# Shaping a nanobody against PhoB

The target is the phosphate regulon transcriptional regulatory protein PhoB from Nitrospira sp., possibly a single domain of it.

Target sequence: MDLTCHEVLVNGHAVDLTPREFQILKQFLESPRRVFSRQEMFNRVWGEGYALEEHALDVHIHSLRQKIEQNPASPTCLLTVRGVGYKLRG

Starting nanobody: QVQLQESGGGLVQPGGSLRLSCAASGSISDIDALGWYRQAPGKQREQVATIYSVGIIMYADSVKGRFTISRDNAKNTVYLQMNSLKPEDTAVYYCNAKDYRGYDGTDQSWGQGTQVTVSS

Predicted structure:
Amino acid sequence: MDLTCHEVLVNGHAVDLTPREFQILKQFLESPRRVFSRQEMFNRVWGEGYALEEHALDVHIHSLRQKIEQNPASPTCLLTVRGVGYKLRG
Amino acid sequence: QVQLQESGGGLVQPGGSLRLSCAASGSISDIDALGWYRQAPGKQREQVATIYSVGIIMYADSVKGRFTISRDNAKNTVYLQMNSLKPEDTAVYYCNAKDYRGYDGTDQSWGQGTQVTVSS
């Protein structure tokens, strides 16, 4: 699947996702009740065997929230699970 | 289990419109993603449009601005309005429903398909 060949709409308006943001969102959309640890999400998107770069994921989560949340400072869709990681509210 | 029945396909001239319908029955309250895929002869089945339970809609770039997916919850039916049809839209269109079961596995259901043919 060519990850740059899709249009994503949130509440009726198109959002421009980078390829990495799209990959992350797709993982959440296809596992809506799953809490992903940072290591797990990193492995699925960047590939296993790479050193974990936790700030890289957090930067992308922050950017994704700016694009899909009504209020990014109080997210209701893409949630932090403290001490564990992130999940998409199903 | 979810059962899916498509309708609305047919023959149409380039520039024309069709509206596909997919009636869902069974365990429909657990559907996480509902949408349309298509398969042209000699090609792999490809995603066309998906509506996710969280309200996010995803379209293939090749159909953006021309196709609109919508859902009527009262009738448990998803629609694909196809406008400005082109010959390259010719394919069998399949309805697909996915239930992402917890942390493991995905149950999915496919309709039997409806043929869309766009030609002069």

Residues are numbered sequentially along each chain, not by an antibody scheme. All structures and binding effects here are inferred by computation, not observed.

The starting nanobody lays its CDR2 along a strand edge of PhoB, with backbone hydrogen bonds from Ile57 and Tyr59 to the target's Leu9 and Glu7. The binder's Tyr52, Ile56 and Met58 lean on a helix carrying PhoB's Phe22, Leu25 and Leu29. CDR1 and CDR3 meet the target loop from Pro32 to Arg34, where the binder's Asp32 and Asp99 form salt bridges with Arg33.

Each round mutates the working design, the best so far, and is compared with it.

## Round 1: I57Y, M58K, Y59K and Y100E

The binder's Ile57 and Tyr59 pair with PhoB's backbone, Met58 touches its His6 and Phe22, and Tyr100 meets its Glu30, Pro32 and Arg33. How does a more charged surface fare here?

Predicted binding is far weaker, and no reliable pose emerges. Lysine may be ill suited to the greasy site by Phe22, but any of the four mutations could be responsible.

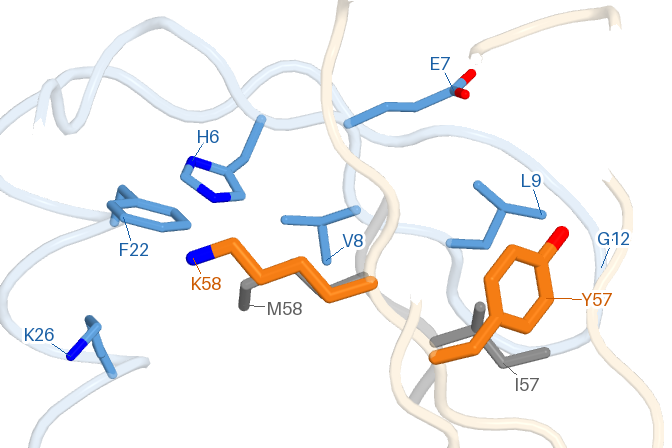
M58K and I57Y laid onto the earlier pose near PhoB's His6, Leu9 and Phe22, with old side chains gray, new ones orange and target residues blue. Throughout, dashed lines are the polar contacts of just the one model drawn; only those that persist from model to model count as bonds in the text.

## Round 2: Y103D

Tyr103 in CDR3 rests against PhoB's Arg34. What happens with an aspartate facing that positive charge?

The variant scores about level and is not kept. Asp103 finds no lasting partner, which suggests the tyrosine contributes little.

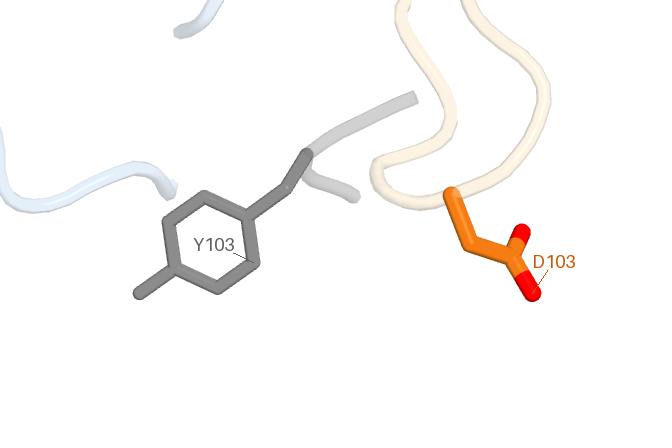
Y103D, with the old binder laid onto the new pose and no target residue close enough to draw.

## Round 3: I57F, M58F, Y100I and Y103W

The binder's Ile57 pairs with PhoB's Leu9, Met58 contacts its His6 and Phe22, and Tyr100 and Tyr103 line its Pro32 loop. Does a different set of hydrophobic shapes help?

This combination scores below the working design, and its placement is uncertain. The new CDR2 rings may crowd the interface, though their effect is not isolated.

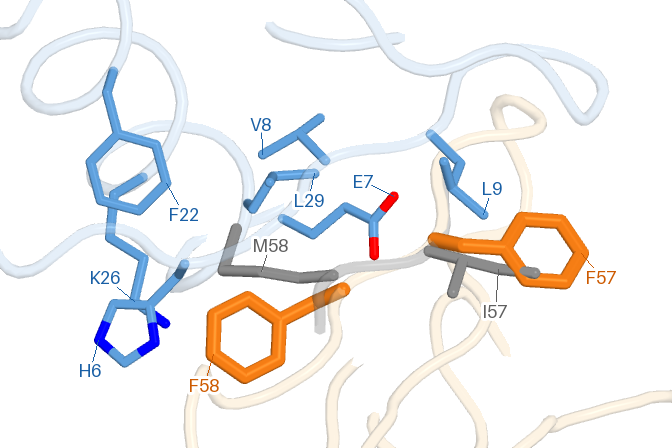
M58F and I57F near PhoB's Val8, Leu9, Phe22 and Leu29.

## Round 4: S53R and M58I

The binder's Ser53 grazes PhoB's Gly90, while Met58 lies on its His6 and Phe22. What do an arginine and a branched side chain bring?

Predicted binding is stronger, and both mutations carry forward. Ile58 keeps the same partners, and the binder's Tyr59 now leans on PhoB's Glu7. Arg53 sits near the like-charged target Arg33, so the stiffer isoleucine is the more plausible contributor, but the two are not separated.

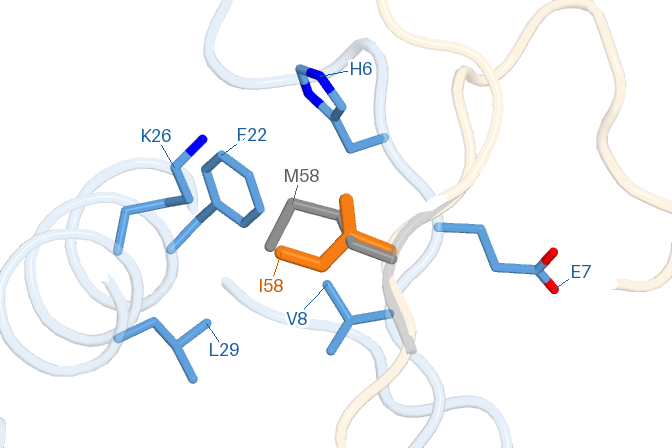
M58I among PhoB's His6, Val8, Phe22 and Leu29.

## Round 5: Y52A

Tyr52 in CDR2 presses on PhoB's Leu29. What follows when its ring is removed?

The variant scores above the working design and replaces it. Ala52 hardly reaches Leu29, and the pose shifts: the binder's Tyr37 hydrogen-bonds to PhoB's Glu30 and its Asp32 reaches Gly90, while its Ile56 leaves Leu29 and its Asp61 leaves Cys5. The ring probably kept the nanobody from settling this way.

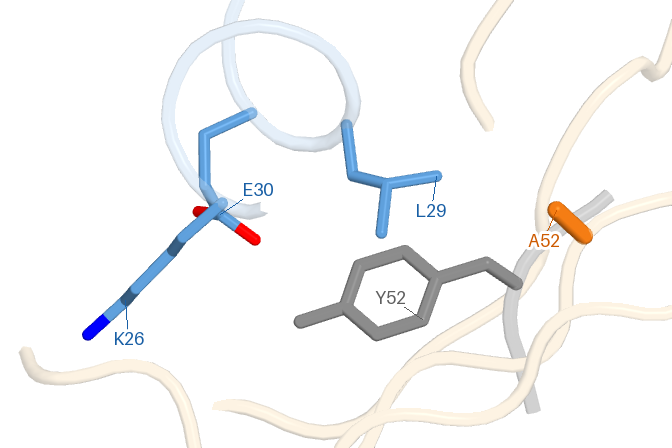
Y52A beside PhoB's Lys26, Leu29 and Glu30.

## Round 6: A52R and G102Q

The binder's Ala52 and Gly102 only brush PhoB's Leu29 and Arg33, respectively. Can longer polar side chains make use of these positions?

Predicted binding is much weaker, with no dependable pose. Arginine puts bulk back at position 52 and adds charge beside a leucine, a likely cost, although G102Q may share the blame.

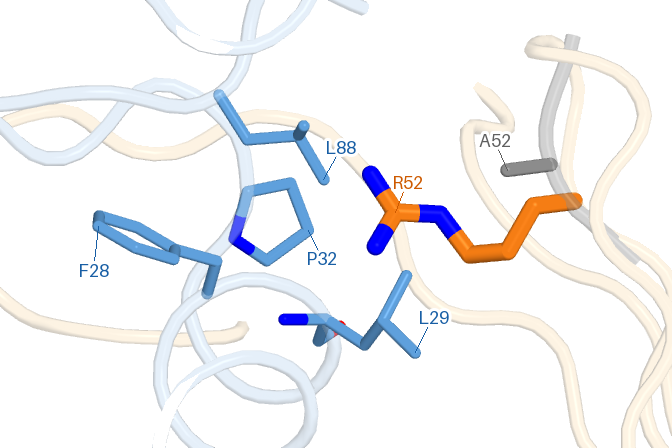
A52R near PhoB's Phe28, Leu29, Pro32 and Leu88.

## Round 7: R53K

The binder's Arg53 now lies against PhoB's Gly90. Does it matter which positive residue sits here?

Lysine scores above arginine and joins the working design. It holds no steady contact with PhoB, so the contacts do not explain the gain.

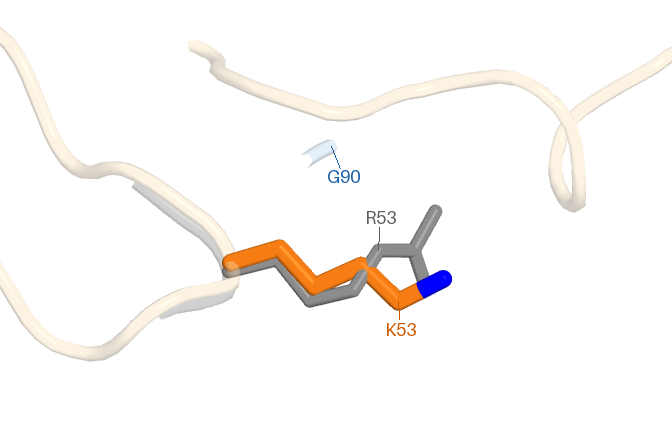
R53K near PhoB's Gly90.

## Round 8: L34M, V54I, Y103G and Q108D

The binder's Leu34 has no regular target partner. Its Val54 touches PhoB's Arg89, Tyr103 now touches Val35, and Gln108 skims Pro32. How do these scattered mutations add up?

Together they give stronger predicted binding, and all four are kept. Ile54 spreads across the target's Cys77, Leu88 and Arg89, and the binder's Asp32 regains its salt bridge with Arg33, though some contacts with Leu29 and Glu30 go. Met34 and Gly103 make no steady target contact, and Asp108 only grazes Glu30. Fuller packing at position 54 is a reasonable but unproven explanation.

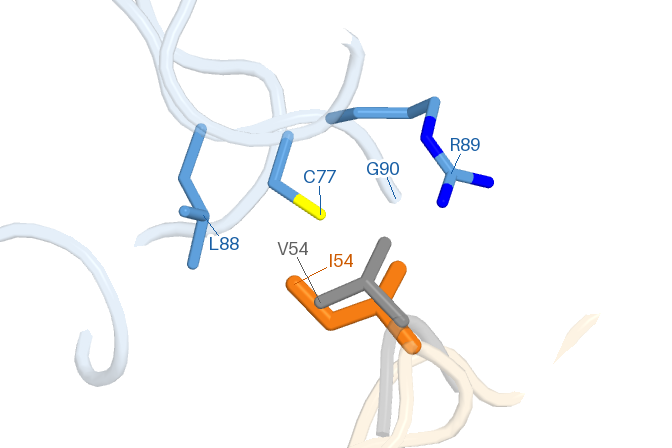
V54I beside PhoB's Cys77, Leu88, Arg89 and Gly90.

## Round 9: D108M

Asp108 in CDR3 lies just within reach of PhoB's Glu30, another acid. Would a neutral methionine suit it?

The variant scores below the working design. Met108 is just as peripheral, but the binder's Ile54 trades Cys77 for Gly90, its Gly65 loses a backbone bond to Thr4, and its Lys98 loses one to Glu30. The cost appears indirect.

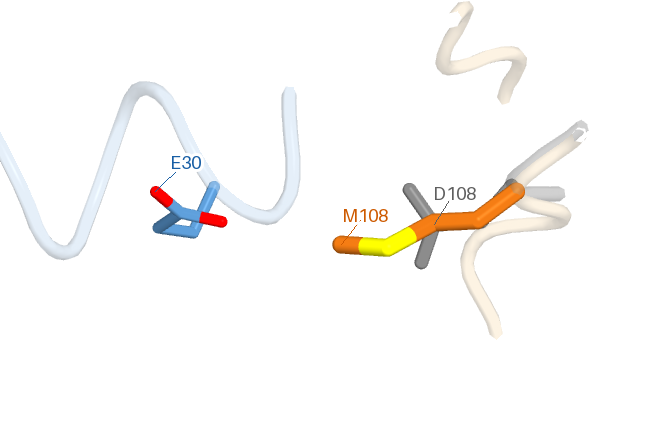
D108M next to PhoB's Glu30.

## Round 10: K53H, G55L, K98D and G105D

The binder's Lys53 is near PhoB's Arg33, Gly55 pairs with the backbone of Asn11, Lys98 forms a salt bridge with Glu30, and Gly105 skims the Pro32 loop. What comes of replacing both lysines and both glycines?

Predicted binding is far weaker, and the pose is unresolved. Asp98 could repel Glu30 and Leu55 could strain the backbone pairing, but neither is tested alone.

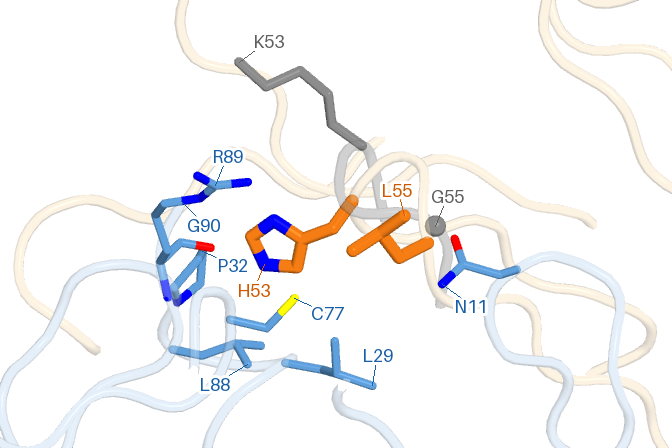
G55L and K53H near PhoB's Asn11, Cys77, Leu88 and Gly90.

## Round 11: I54L

The binder's Ile54 covers PhoB's Cys77, Leu88 and Arg89. Can its isomer stand in?

Leucine scores far below isoleucine. It keeps Cys77 and Leu88 but lets go of Arg89, and the binder's Tyr37 and Gln47 stop packing on the target's Glu30 and Lys26. Side-chain shape seems to matter here, beyond hydrophobicity alone.

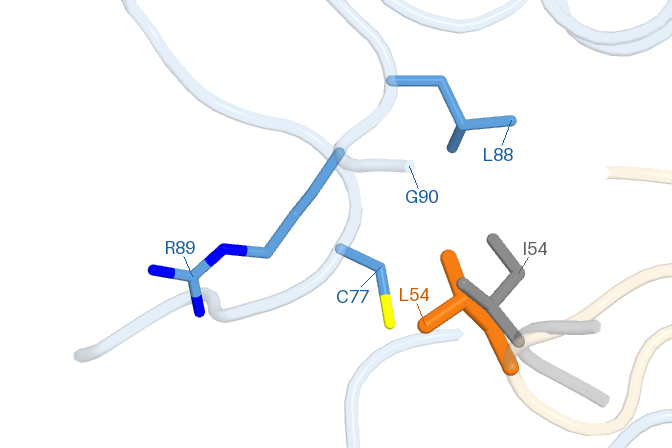
I54L against PhoB's Cys77, Leu88 and Arg89.

## Round 12: G105V

Gly105 in CDR3 lightly touches PhoB's Pro32, Arg33 and Arg34. What does adding a side chain do?

Predicted binding is essentially unchanged, and glycine stays. Val105 makes no persistent target contact, so this position probably lies outside the core interface.

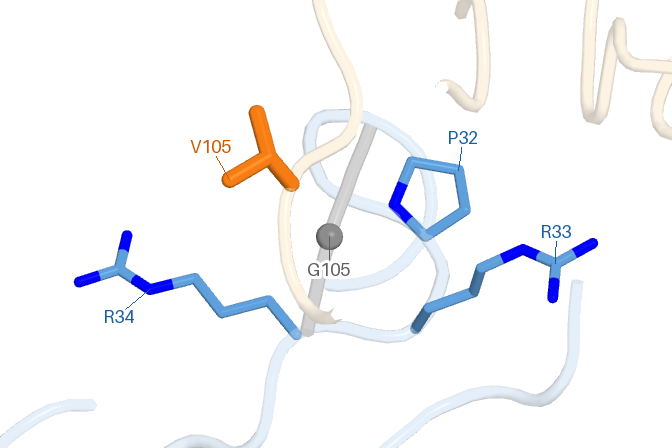
G105V near PhoB's Pro32, Arg33 and Arg34.

## Round 13: I58V

The binder's Ile58 nestles among PhoB's Val8, Phe22, Lys26 and Leu29. How much does one methyl group matter?

Without it, predicted binding is much weaker. Val58 touches His6, Val8 and Phe22 but no longer reaches Lys26 or Leu29, and the packing of the binder's Tyr37 and Gln47 is lost again. Valine is probably too short to span the gap from strand to helix.

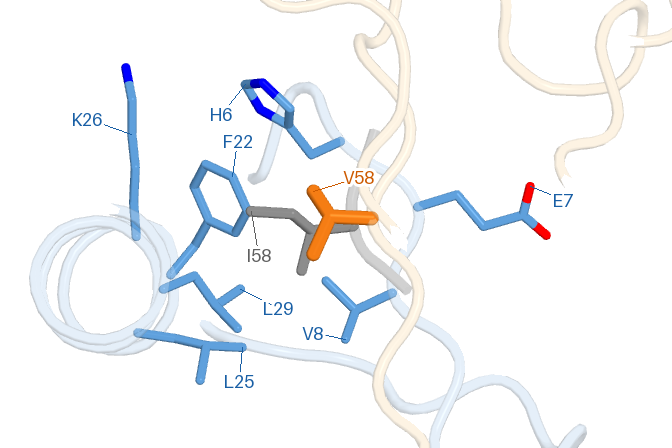
I58V among PhoB's Val8, Phe22, Lys26 and Leu29.

## Round 14: A52F

The binder's Ala52 makes only glancing contact with PhoB's Leu29. What about a ring without tyrosine's hydroxyl?

This variant scores far below the working design. Phe52 does pack on Leu29, but the pose moves, breaking the hydrogen bond from the binder's Tyr37 to Glu30 and pulling its Asp32 off Pro32 and Gly90. As with tyrosine, bulk seems to cost more than the local contact earns.

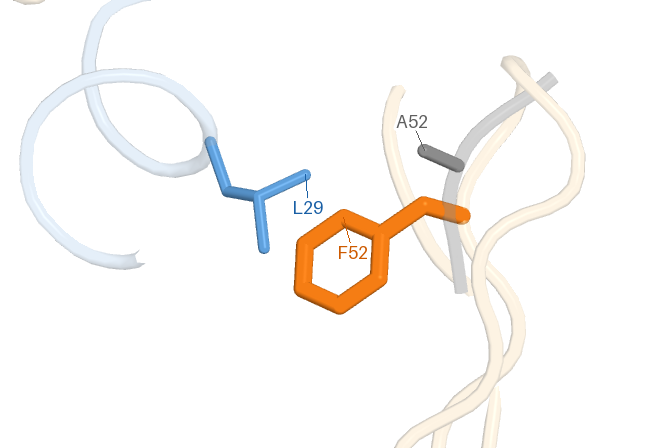
A52F beside PhoB's Leu29.

## Round 15: D32S

Asp32 in CDR1 touches PhoB's Pro32 and Gly90 and forms a salt bridge with its Arg33. Will a small neutral residue serve?

Predicted binding is far weaker with serine, which retains only Pro32. The binder's Tyr37 also parts from Glu30, suggesting that the acid helps anchor the whole pose.

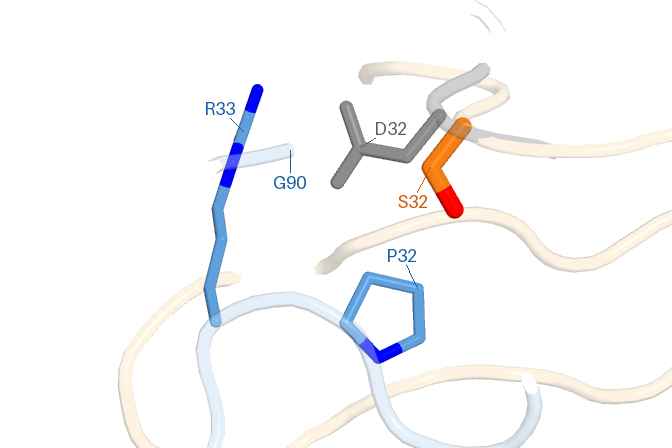
D32S near PhoB's Pro32, Arg33 and Gly90.

## Round 16: T106S

Thr106 in CDR3 sits against PhoB's Pro32. What changes if it loses its methyl group?

The two designs score about alike, and threonine remains. Ser106 makes a backbone hydrogen bond with Pro32 instead of packing on it, apparently an even trade.

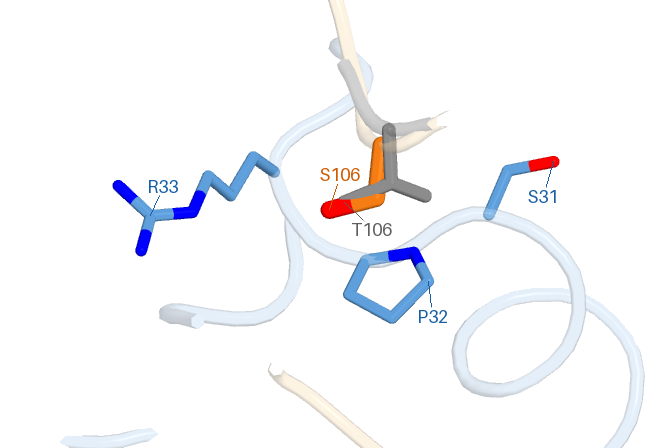
T106S beside PhoB's Ser31, Pro32 and Arg33.

## Round 17: Y59K

The binder's Tyr59 lies on PhoB's Glu7 and pairs with its backbone. How does an opposite charge compare?

Lysine scores far below tyrosine. It keeps both interactions and adds a salt bridge with Glu7, yet the binder's Tyr37 and Gln47 lose their packing on the helix. An exposed charge pair may not replace the ring's support for the pose.

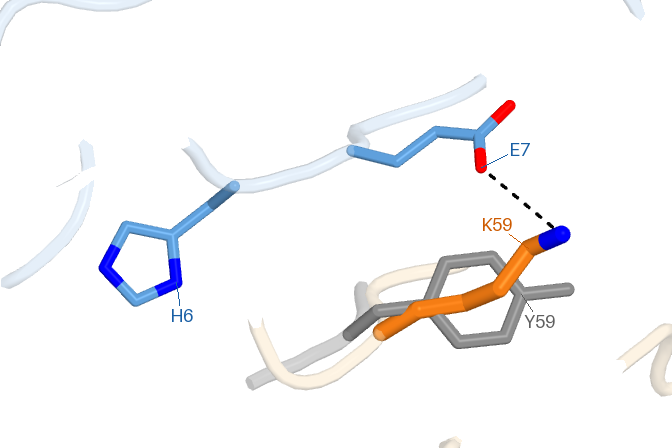
Y59K next to PhoB's His6 and Glu7.

## Round 18: D30Y, I54E, I58M and D104Y

The binder's Asp30 forms a salt bridge with PhoB's Arg33, Ile54 covers the Leu88 patch, Ile58 spans Val8 to Leu29, and Asp104 skirts Arg33 to Val35. What results from changing all four?

Predicted binding is weaker. Met58 adds the target's Leu25 and Glu54 hydrogen-bonds to the backbone of Gly90, but Glu54 gives up Arg89, Tyr30 loses the salt bridge and Tyr104 stays marginal. The losses may outweigh the gains, with no single mutation clearly responsible.

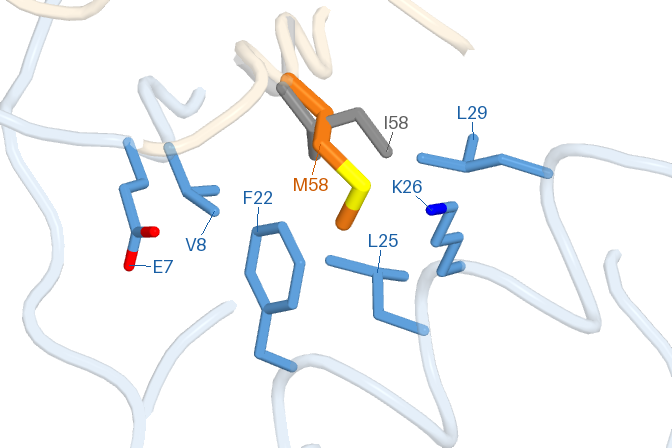
I58M among PhoB's Val8, Phe22, Leu25 and Leu29.

## What this target wants

The best design comes from round 8 and carries L34M, Y52A, S53K, V54I, M58I, Y103G and Q108D. It scores far above the start, and its modelled interface is confident.

Final nanobody: QVQLQESGGGLVQPGGSLRLSCAASGSISDIDAMGWYRQAPGKQREQVATIAKIGIIIYADSVKGRFTISRDNAKNTVYLQMNSLKPEDTAVYYCNAKDYRGGDGTDDSWGQGTQVTVSS

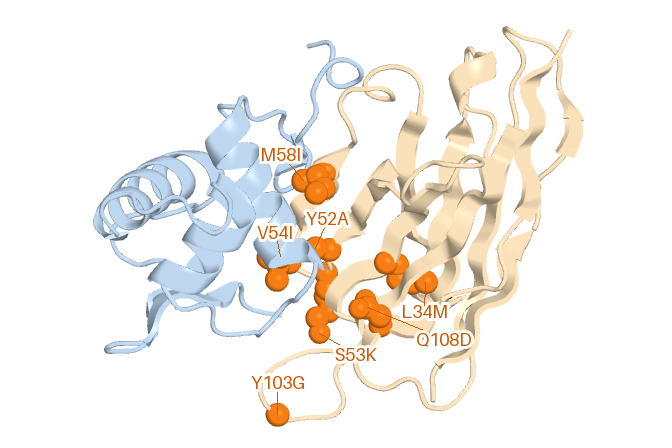
The final complex, with PhoB pale blue, the nanobody pale orange and side chains that differ from the start as orange spheres.

The predictions favor a CDR2 whose Gly55, Ile57 and Tyr59 pair with the backbone of PhoB's Asn11, Leu9 and Glu7. They prefer isoleucine at binder position 54, against the target's Cys77, Leu88 and Arg89, and at 58, between its Val8 and the helix. Position 52 does best small, 53 prefers lysine to arginine, and 59 prefers tyrosine to lysine.

Around this core, the favored design sets Asp32 and Asp30 against PhoB's Arg33, and Lys98 and Tyr37 against its Glu30; of these, only Asp32 is tested alone. Binder positions 103, 105 and 106 tolerate the single mutations tried, whereas 108 prefers aspartate to methionine.

The predictions argue against bulk at 52, leucine at 54, valine at 58 and loss of the acid at 32. They also warn against gaining a local contact at the expense of the framework's fit against PhoB's Lys26 and Glu30.